Antibody variants against the helical face of HcpA

The antibody Fv described here covers a mostly helical surface of beta-lactamase HcpA from Morganellaceae. Its heavy variable domain (VH) lies over a patch of aromatic and aliphatic side chains and reaches glutamates in nearby loops, while its light variable domain (VL) meets a more polar stretch. All structures and effects come from comparing computer predictions of the complex, and none has been measured.

Target sequence: MYYDGKGVKQDYHQAFQWFTKAADKGDATAQGLLGFMYDNGEGVRQNKPLAKKWFGKSCDNGEQAGCTMYKRLNESGY

Starting antibody: VH: QVQLVQSGAEVKKPGASVKVSCKAFGYTFTTYFIHWVRQAPGQGLEWVGWIFPGVGPTNYAQKFQGRVTMTRDTSISTAYMELSRLRSDDTAVYYCARSPSLNVILDIWGQGTMVTVSS VL: DIQMTQSPSSVSASVGDRVTIACRASESISSSLNWYQQRPGKAPQLLIYAASKLQSGVPSRFSGSGSGTDFTLTINSLQPEDFATYYCQQSLDFPATFGGGTKLEIK

Modelled complex:
């Protein structure tokens, strides 16, 4: 848990930083999570093209769910 | 030991809401997905959705979109599922389960919470 | 949504028997298929993931095979504790979907 006693908002920000760094280093699950966050606009402003890009990276790094989500967005015109 | 412990049985009337809790023990709560799966009496398993407690994003089955909210409190390693506008066909045992990845692989399950919706 | 069909819906068998349970997906799911065991009154437990990989702590008499649309769970030398309901579940797409279950009963 990324909590320093100050509140849930700080824990969320720290956790997001860690997952973004993991995603940049090729962690397929972190990449897929970023894909879902951008696809749905959860914790970030919705951006379906960026979601597709992260899902594609997740797919390339072995997360099958990333491949499925990439294909879904591609077929929807993103 | 790794386990998920859920809140006790609930009896509700149609139109009400229910909030089920799922407390995690023995692992890093923020690094695993928590899924909710329900089972009506004598029936099979139905996926409700997931939350990733570390960052908080959710994904719900379309059937439940607009009626379900999944949340968590990382300070007590607890996930929650709230289902609103209950109807009799929401009567089921509700399970929380964890998955180590975005692929749904439910490797540890809570004991289940019976939610009964009756007039 | 990807529909999962299990057969048979129930099977009667004796201790020591070899039992097979089939699961079919409505479209190819590659190897993204898991198997769960649910004993009466208990939560499901993961047996097999990725079609054929045995979960830690699961006895080697359980095995899974298949890819694409057709999958099989096999229990060799059935034990008393194996009388339960078995579910397959696809993990390729959301919503995750389960088969209707196969109830394994003592003969």
């Amino acid at each position: 848990m990324y909590y320093d006693g100050k509140g849930v908002k700080q824990d969320y920000h720290q956790a997001f930083q860690w997952f973004t760094k993991a995603a940049d280093k090729g962690d397929a699950t972190a990449q897929g999570l970023l894909g879902f966050m951008y696809d749905n606009g959860e914790g970030v402003r919705q951006n379906k093209p960026l979601a597709k890009k992260w899902f594609g990276k997740s797919c390339d790094n072995g997360e099958q769910a990333g491949c499925t989500m990439y294909k879904r967005l591609n077929e929807s015109g993103y | 030991q790794v386990q998920l412990v859920q809140s006790g049985a609930e009896v509700k009337k149609p139109g009400a809401s229910v909030k089920v809790s799922c407390k995690a023990f023995g692992y890093t709560f923020t690094t695993y997905f928590i899924h909710w799966v329900r089972q009506a009496p004598g029936q099979g398993l139905e996926w409700v959705g997931w939350i990733f407690p570390g960052v908080g994003p959710t994904n719900y089955a379309q059937k439940f979109q607009g009626r379900v909210t999944m949340t968590r409190d990382t300070s007590i390693s607890t996930a929650y599922m709230e289902l609103s506008r209950l109807r009799s066909d929401d009567t089921a045992v509700y399970y929380c389960a964890r998955s180590p990845s975005l692929n749904v692989i439910l490797d540890i399950w809570g004991q289940g919470t019976m939610v009964t919706v009756s007039s | 949504d990807i529909q999962m069909t299990q057969s048979p819906s129930s099977v009667s068998a004796s201790v020591g028997d070899r039992v097979t349970i089939a699961c079919r997906a409505s479209e190819s799911i590659s190897s993204s298929l898991n198997w769960y065991q649910q004993r009466p009154g208990k939560a499901p437990q993961l047996l097999i993931y990725a079609a054929s990989k045995l979960q830690s702590g699961v006895p080697s008499r359980f095995s899974g095979s298949g890819s694409g649309t057709d999958f099989t769970l096999t229990i060799n030398s059935l034990q008393p504790e194996d009388f339960a309901t078995y579910y397959c579940q696809q993990s390729l797409d959301f919503p995750a979907t389960f088969g209707g279950g196969t109830k394994l009963e003592i003969k």

Numbering runs sequentially along each chain. Antibody residues are marked VH or VL, and all others belong to the target. Each variant is made from, and compared with, the parent sequence, meaning the best design so far.

What does F to L at position 33 of VH do? Predicted binding is stronger, and the variant becomes the parent sequence. The CDR-H1 phenylalanine rests on target T29 and L33, whereas leucine only grazes target L33. VH L102 now packs against that residue, though VH V55 loses its packing on Y12. The smaller side chain may leave CDR-H3 room to settle.

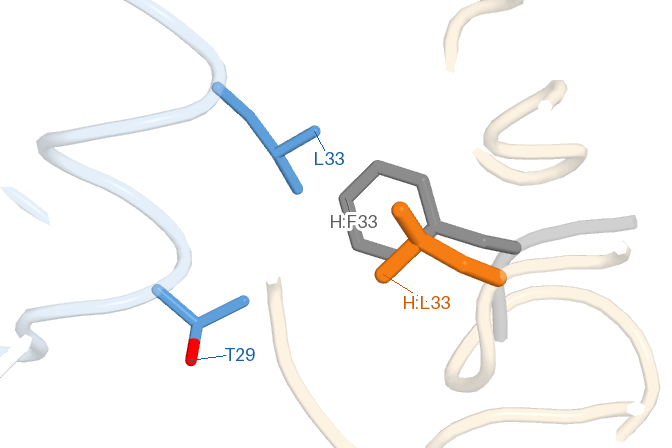
F to L at VH position 33, with the old side chain in gray, the new one in orange, and target T29 and L33 in blue. Dashes in these pictures mark polar contacts in a single prediction; a bond that most other predictions lack is treated as absent in the text.

How does P to L at position 57 of VH fare? It is predicted to diminish binding sharply and is set aside. Leucine keeps this CDR-H2 proline's contact with M37 and also reaches E42. However, VH T58 loses its hydrogen bonds to E42, and VH V55 leaves M37. Proline's rigid ring probably holds these neighbors in place.

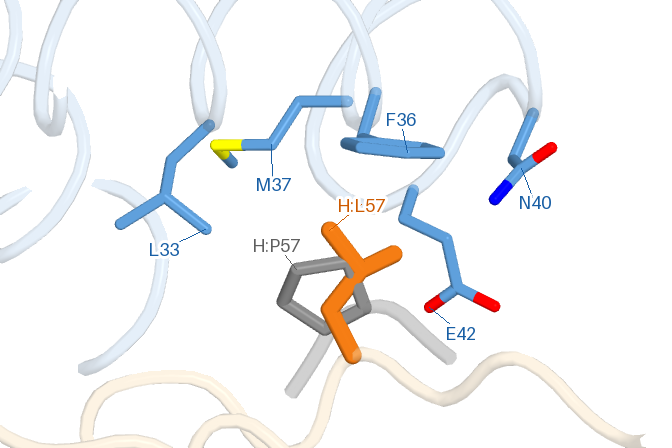
P to L at VH position 57, beside target F36, M37 and E42.

What about L to F at position 92 of VL? This mutation is predicted to boost binding and is carried forward. Either CDR-L3 residue lies against Q64 and hydrogen-bonds to T68 through its backbone. The flat ring may cover the glutamine better, and a new hydrogen bond from VH S101 to E63 could also contribute.

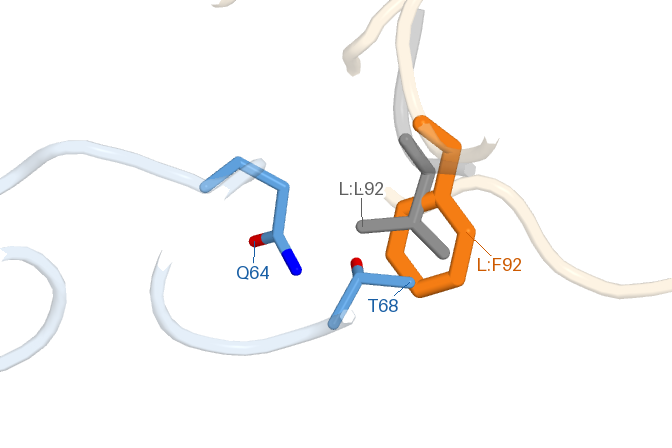
L to F at VL position 92, with target Q64 and T68.

What follows from L to Y at position 102 of VH? Predicted binding is far weaker, so leucine stays. From CDR-H3, it nestles among target G32, L33, F36 and E63, with a backbone hydrogen bond to E63. The tyrosine variant cannot be placed reliably, perhaps because its ring is too large for the hollow beside the glycine.

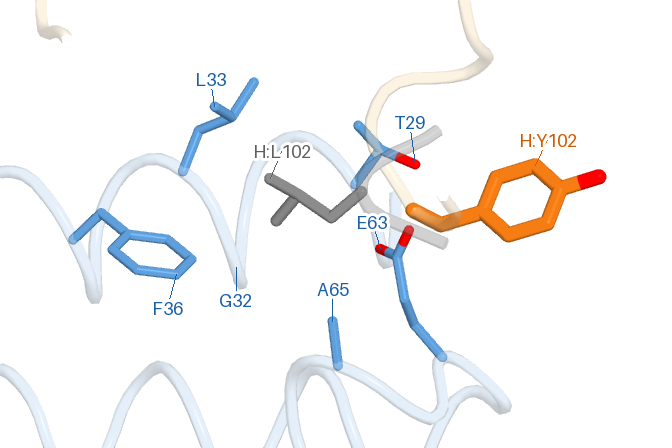
L to Y at VH position 102, laid onto the parent pose near target G32, L33, F36 and E63.

How does N to D at position 103 of VH compare? Predicted binding is essentially unchanged, and the parent sequence stands. The CDR-H3 asparagine hydrogen-bonds to the backbone of Q64 and A65, as does the similarly shaped aspartate. Aspartate brings a negative charge close to E63, and both its own backbone and VH S101 lose their bonds to that glutamate. The contacts do not explain why this costs so little.

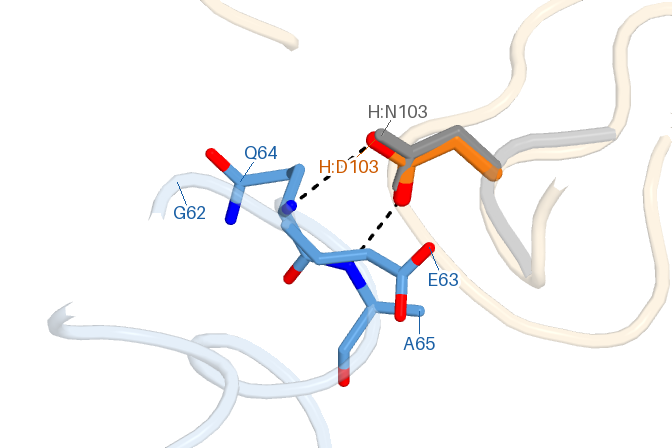
N to D at VH position 103, alongside target E63, Q64 and A65.

What is the effect of S to A at position 101 of VH? Binding is predicted to be much weaker, and serine is retained. Alanine lacks the hydroxyl that bonds to E63, and no dependable arrangement of the complex emerges. Since the previous variant loses that bond harmlessly, a polar side chain here may matter for another reason, such as the shape of CDR-H3.

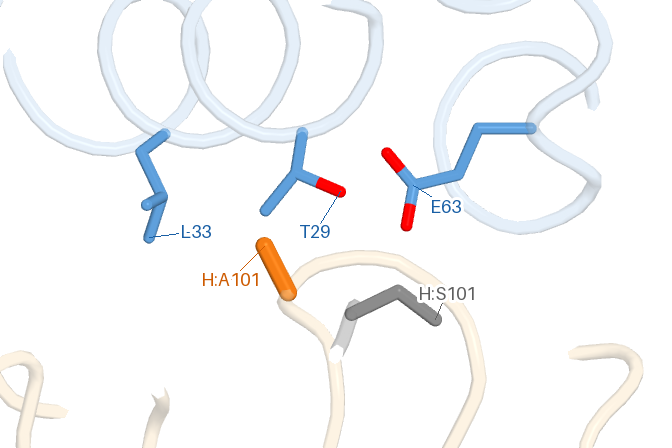
S to A at VH position 101, laid onto the parent pose with target T29, L33 and E63.

What happens with P to R at position 57 of VH? Predicted binding is greatly diminished, and the variant is dropped. Proline's compact contact with M37 gives way to a long, flexible, charged side chain whose contacts remain uncertain. As with leucine, losing the ring may unsettle the loop.

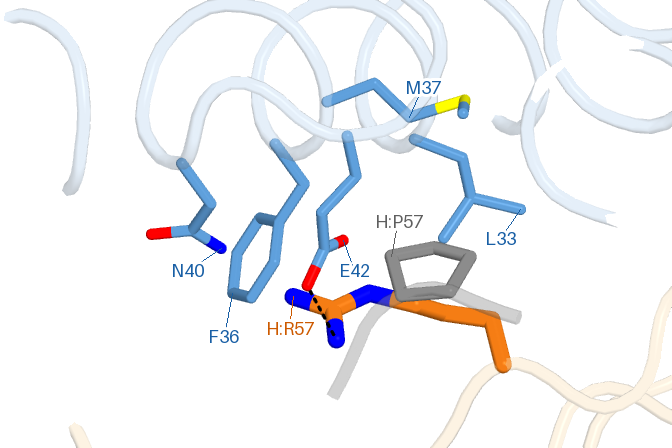
P to R at VH position 57, near target M37, N40 and E42.

And L to R at position 102 of VH? This variant has far weaker predicted binding and is not kept. Its placement on the target is unclear, but the largely nonpolar hollow that leucine fills by target G32, L33 and F36 seems a poor home for a long, charged side chain.

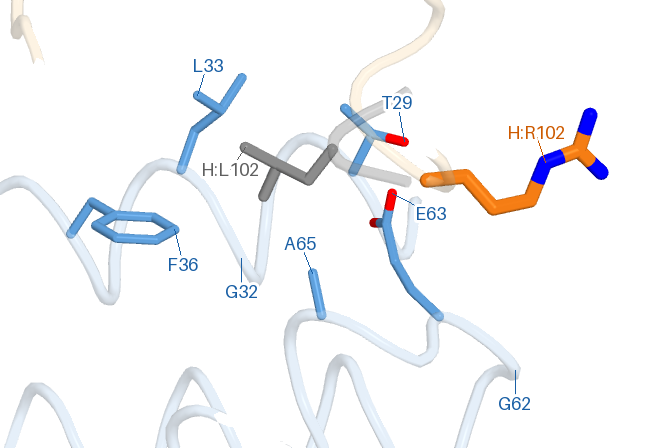
L to R at VH position 102, laid onto the parent pose among target G32, L33, F36 and E63.

What does P to L at position 57 of VH do now that the parent sequence carries VL F92? Predicted binding is again much weaker, and proline remains. Leucine touches M37 and E42, but VH V55 loses M37 and the VH T58 side chain loses its hydrogen bond to E42. The repeated pattern supports a structural role for proline.

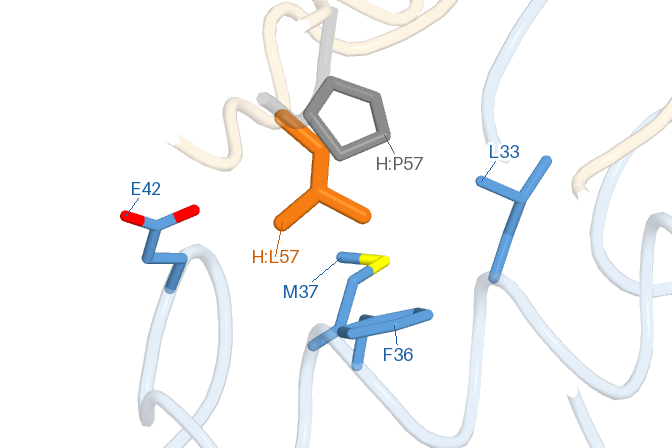
P to L at VH position 57, with target L33, F36, M37 and E42.

How does S to Y at position 32 of VL fare? It is predicted to boost binding and joins the parent sequence. The short CDR-L1 serine hardly reaches Q64, while tyrosine packs against it, as VL F92 does. Packing also appears between VH N59 and F36, VH S101 and T29, and VH L102 and A65. These gains apparently outweigh the hydrogen bonds lost from VH S101 to E63 and from VH N103 to the backbone of Q64 and A65.

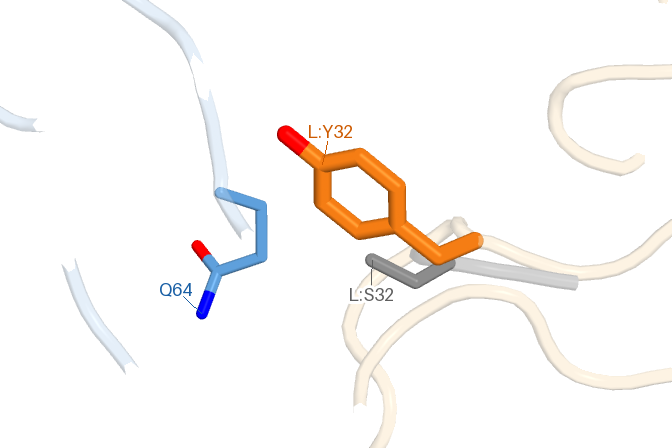
S to Y at VL position 32, next to target Q64.

What comes of V to P at position 55 of VH? Predicted binding is weaker, so valine stays. Proline preserves this CDR-H2 residue's backbone hydrogen bond to Y12 and its contacts with F19 and M37, but no longer touches A15. Valine's branched side chain probably fills this nonpolar corner more completely.

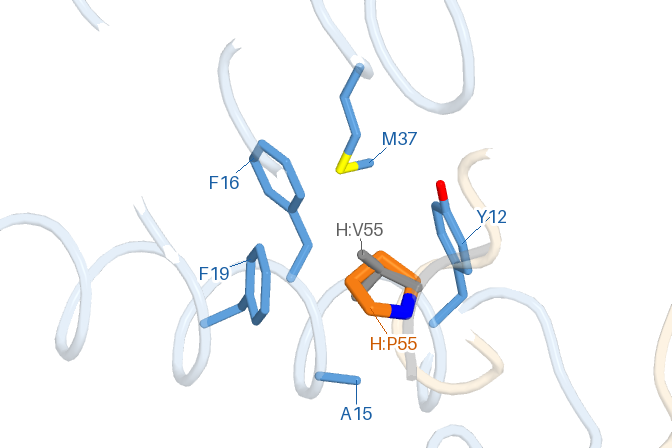
V to P at VH position 55, with target Y12, A15, F19 and M37.

How does L to V at position 102 of VH compare? It is predicted to diminish binding greatly and is discarded. Valine still meets target L33, F36, E63 and A65, but loses G32 and the backbone bond to E63. The antibody shifts, and VH S101 leaves T29, although hydrogen bonds return from VH S101 to E63 and from VH N103 to A65. Valine appears too short to fill the hollow.

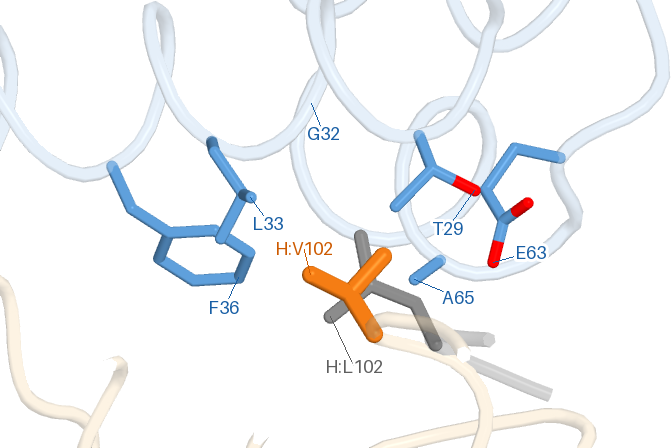
L to V at VH position 102, among target G32, L33, F36, E63 and A65.

What about F to L at position 52 of VH? Much weaker binding is predicted, and the parent sequence is unchanged. Both CDR-H2 side chains contact target F19 and L33, so the partners alone do not account for the drop. The broad aromatic ring may fit them more closely.

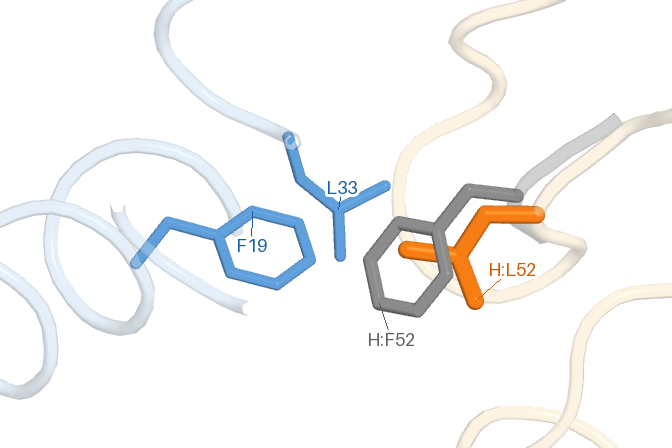
F to L at VH position 52, beside target F19 and L33.

What does L to F at position 102 of VH do? Predicted binding is far weaker, and leucine is kept. Its fit against target G32, L33, F36, E63 and A65 gives way to a complex too uncertain to interpret. Phenylalanine is also hydrophobic, which points to size or shape as the likely problem.

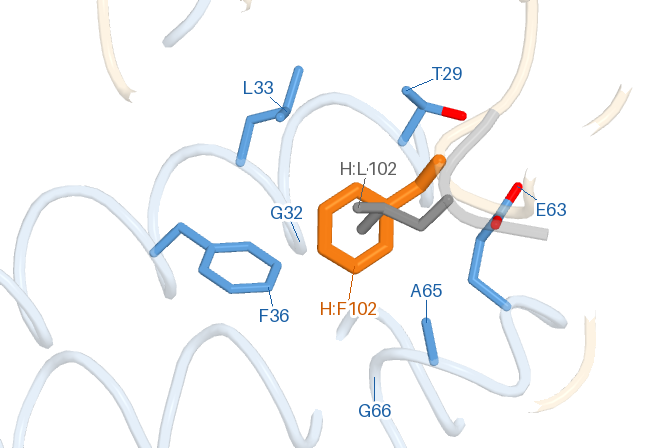
L to F at VH position 102, laid onto the parent pose by target G32, L33, F36 and A65.

What follows from S to N at position 101 of VH? Predicted binding holds about level, and the mutation is not adopted. Asparagine rests against T29 just as serine does. Set beside the alanine variant, this suggests that the position favors a small polar side chain, with some freedom in its shape.

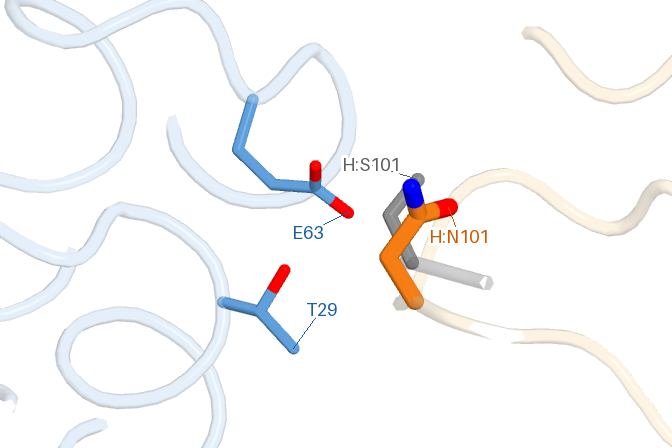
S to N at VH position 101, with target T29 and E63.

What happens with W to G at position 50 of VH? The mutation is predicted to diminish binding severely, so tryptophan stays. Its large CDR-H2 ring covers target L33 and F36, while glycine makes no lasting contact. The antibody shifts and VH S101 loses T29, suggesting that tryptophan both buries nonpolar surface and steadies the complex.

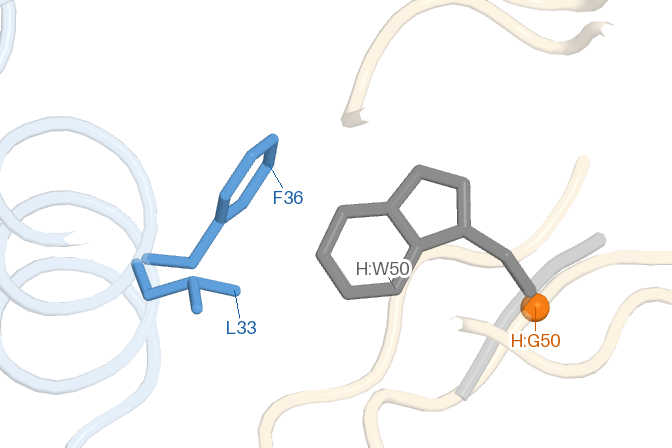
W to G at VH position 50, near target L33 and F36.

The best design overall combines F to L at position 33 of VH, S to Y at position 32 of VL, and L to F at position 92 of VL. Its predicted binding is far stronger than the starting antibody's, and its interface is modelled with confidence.

Final antibody: VH: QVQLVQSGAEVKKPGASVKVSCKAFGYTFTTYLIHWVRQAPGQGLEWVGWIFPGVGPTNYAQKFQGRVTMTRDTSISTAYMELSRLRSDDTAVYYCARSPSLNVILDIWGQGTMVTVSS VL: DIQMTQSPSSVSASVGDRVTIACRASESISSYLNWYQQRPGKAPQLLIYAASKLQSGVPSRFSGSGSGTDFTLTINSLQPEDFATYYCQQSFDFPATFGGGTKLEIK

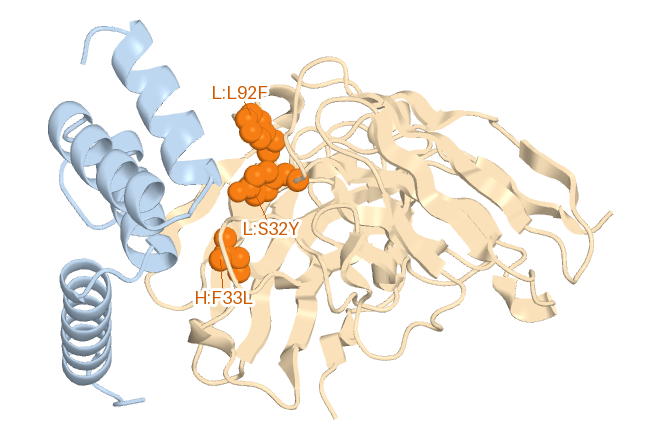
The whole final complex, with the target in pale blue, the antibody in pale orange, and side chains that differ from the start as orange spheres.

What, then, does this target want from a binder? The predictions favor closely fitted hydrophobic cover for target F19, L33, F36 and M37: large aromatic rings at VH positions 50 and 52, valine at VH position 55, and leucine at VH position 102 beside target G32. They also favor proline at VH position 57, which seems to position VH T58 for bonding to E42, a small polar residue at VH position 101, and leucine over phenylalanine at VH position 33. On the polar side, aromatic rings at VL positions 32 and 92 suit Q64. VL D93 forms a salt bridge with R72 and VL F94 lies against F36 and A65, though no variant tests either.

The predictions argue against trimming the aromatic rings at VH positions 50 and 52, replacing VH P57, or putting proline at VH position 55 or alanine at VH position 101. At VH position 102, shorter, aromatic and charged replacements all give much weaker predicted binding.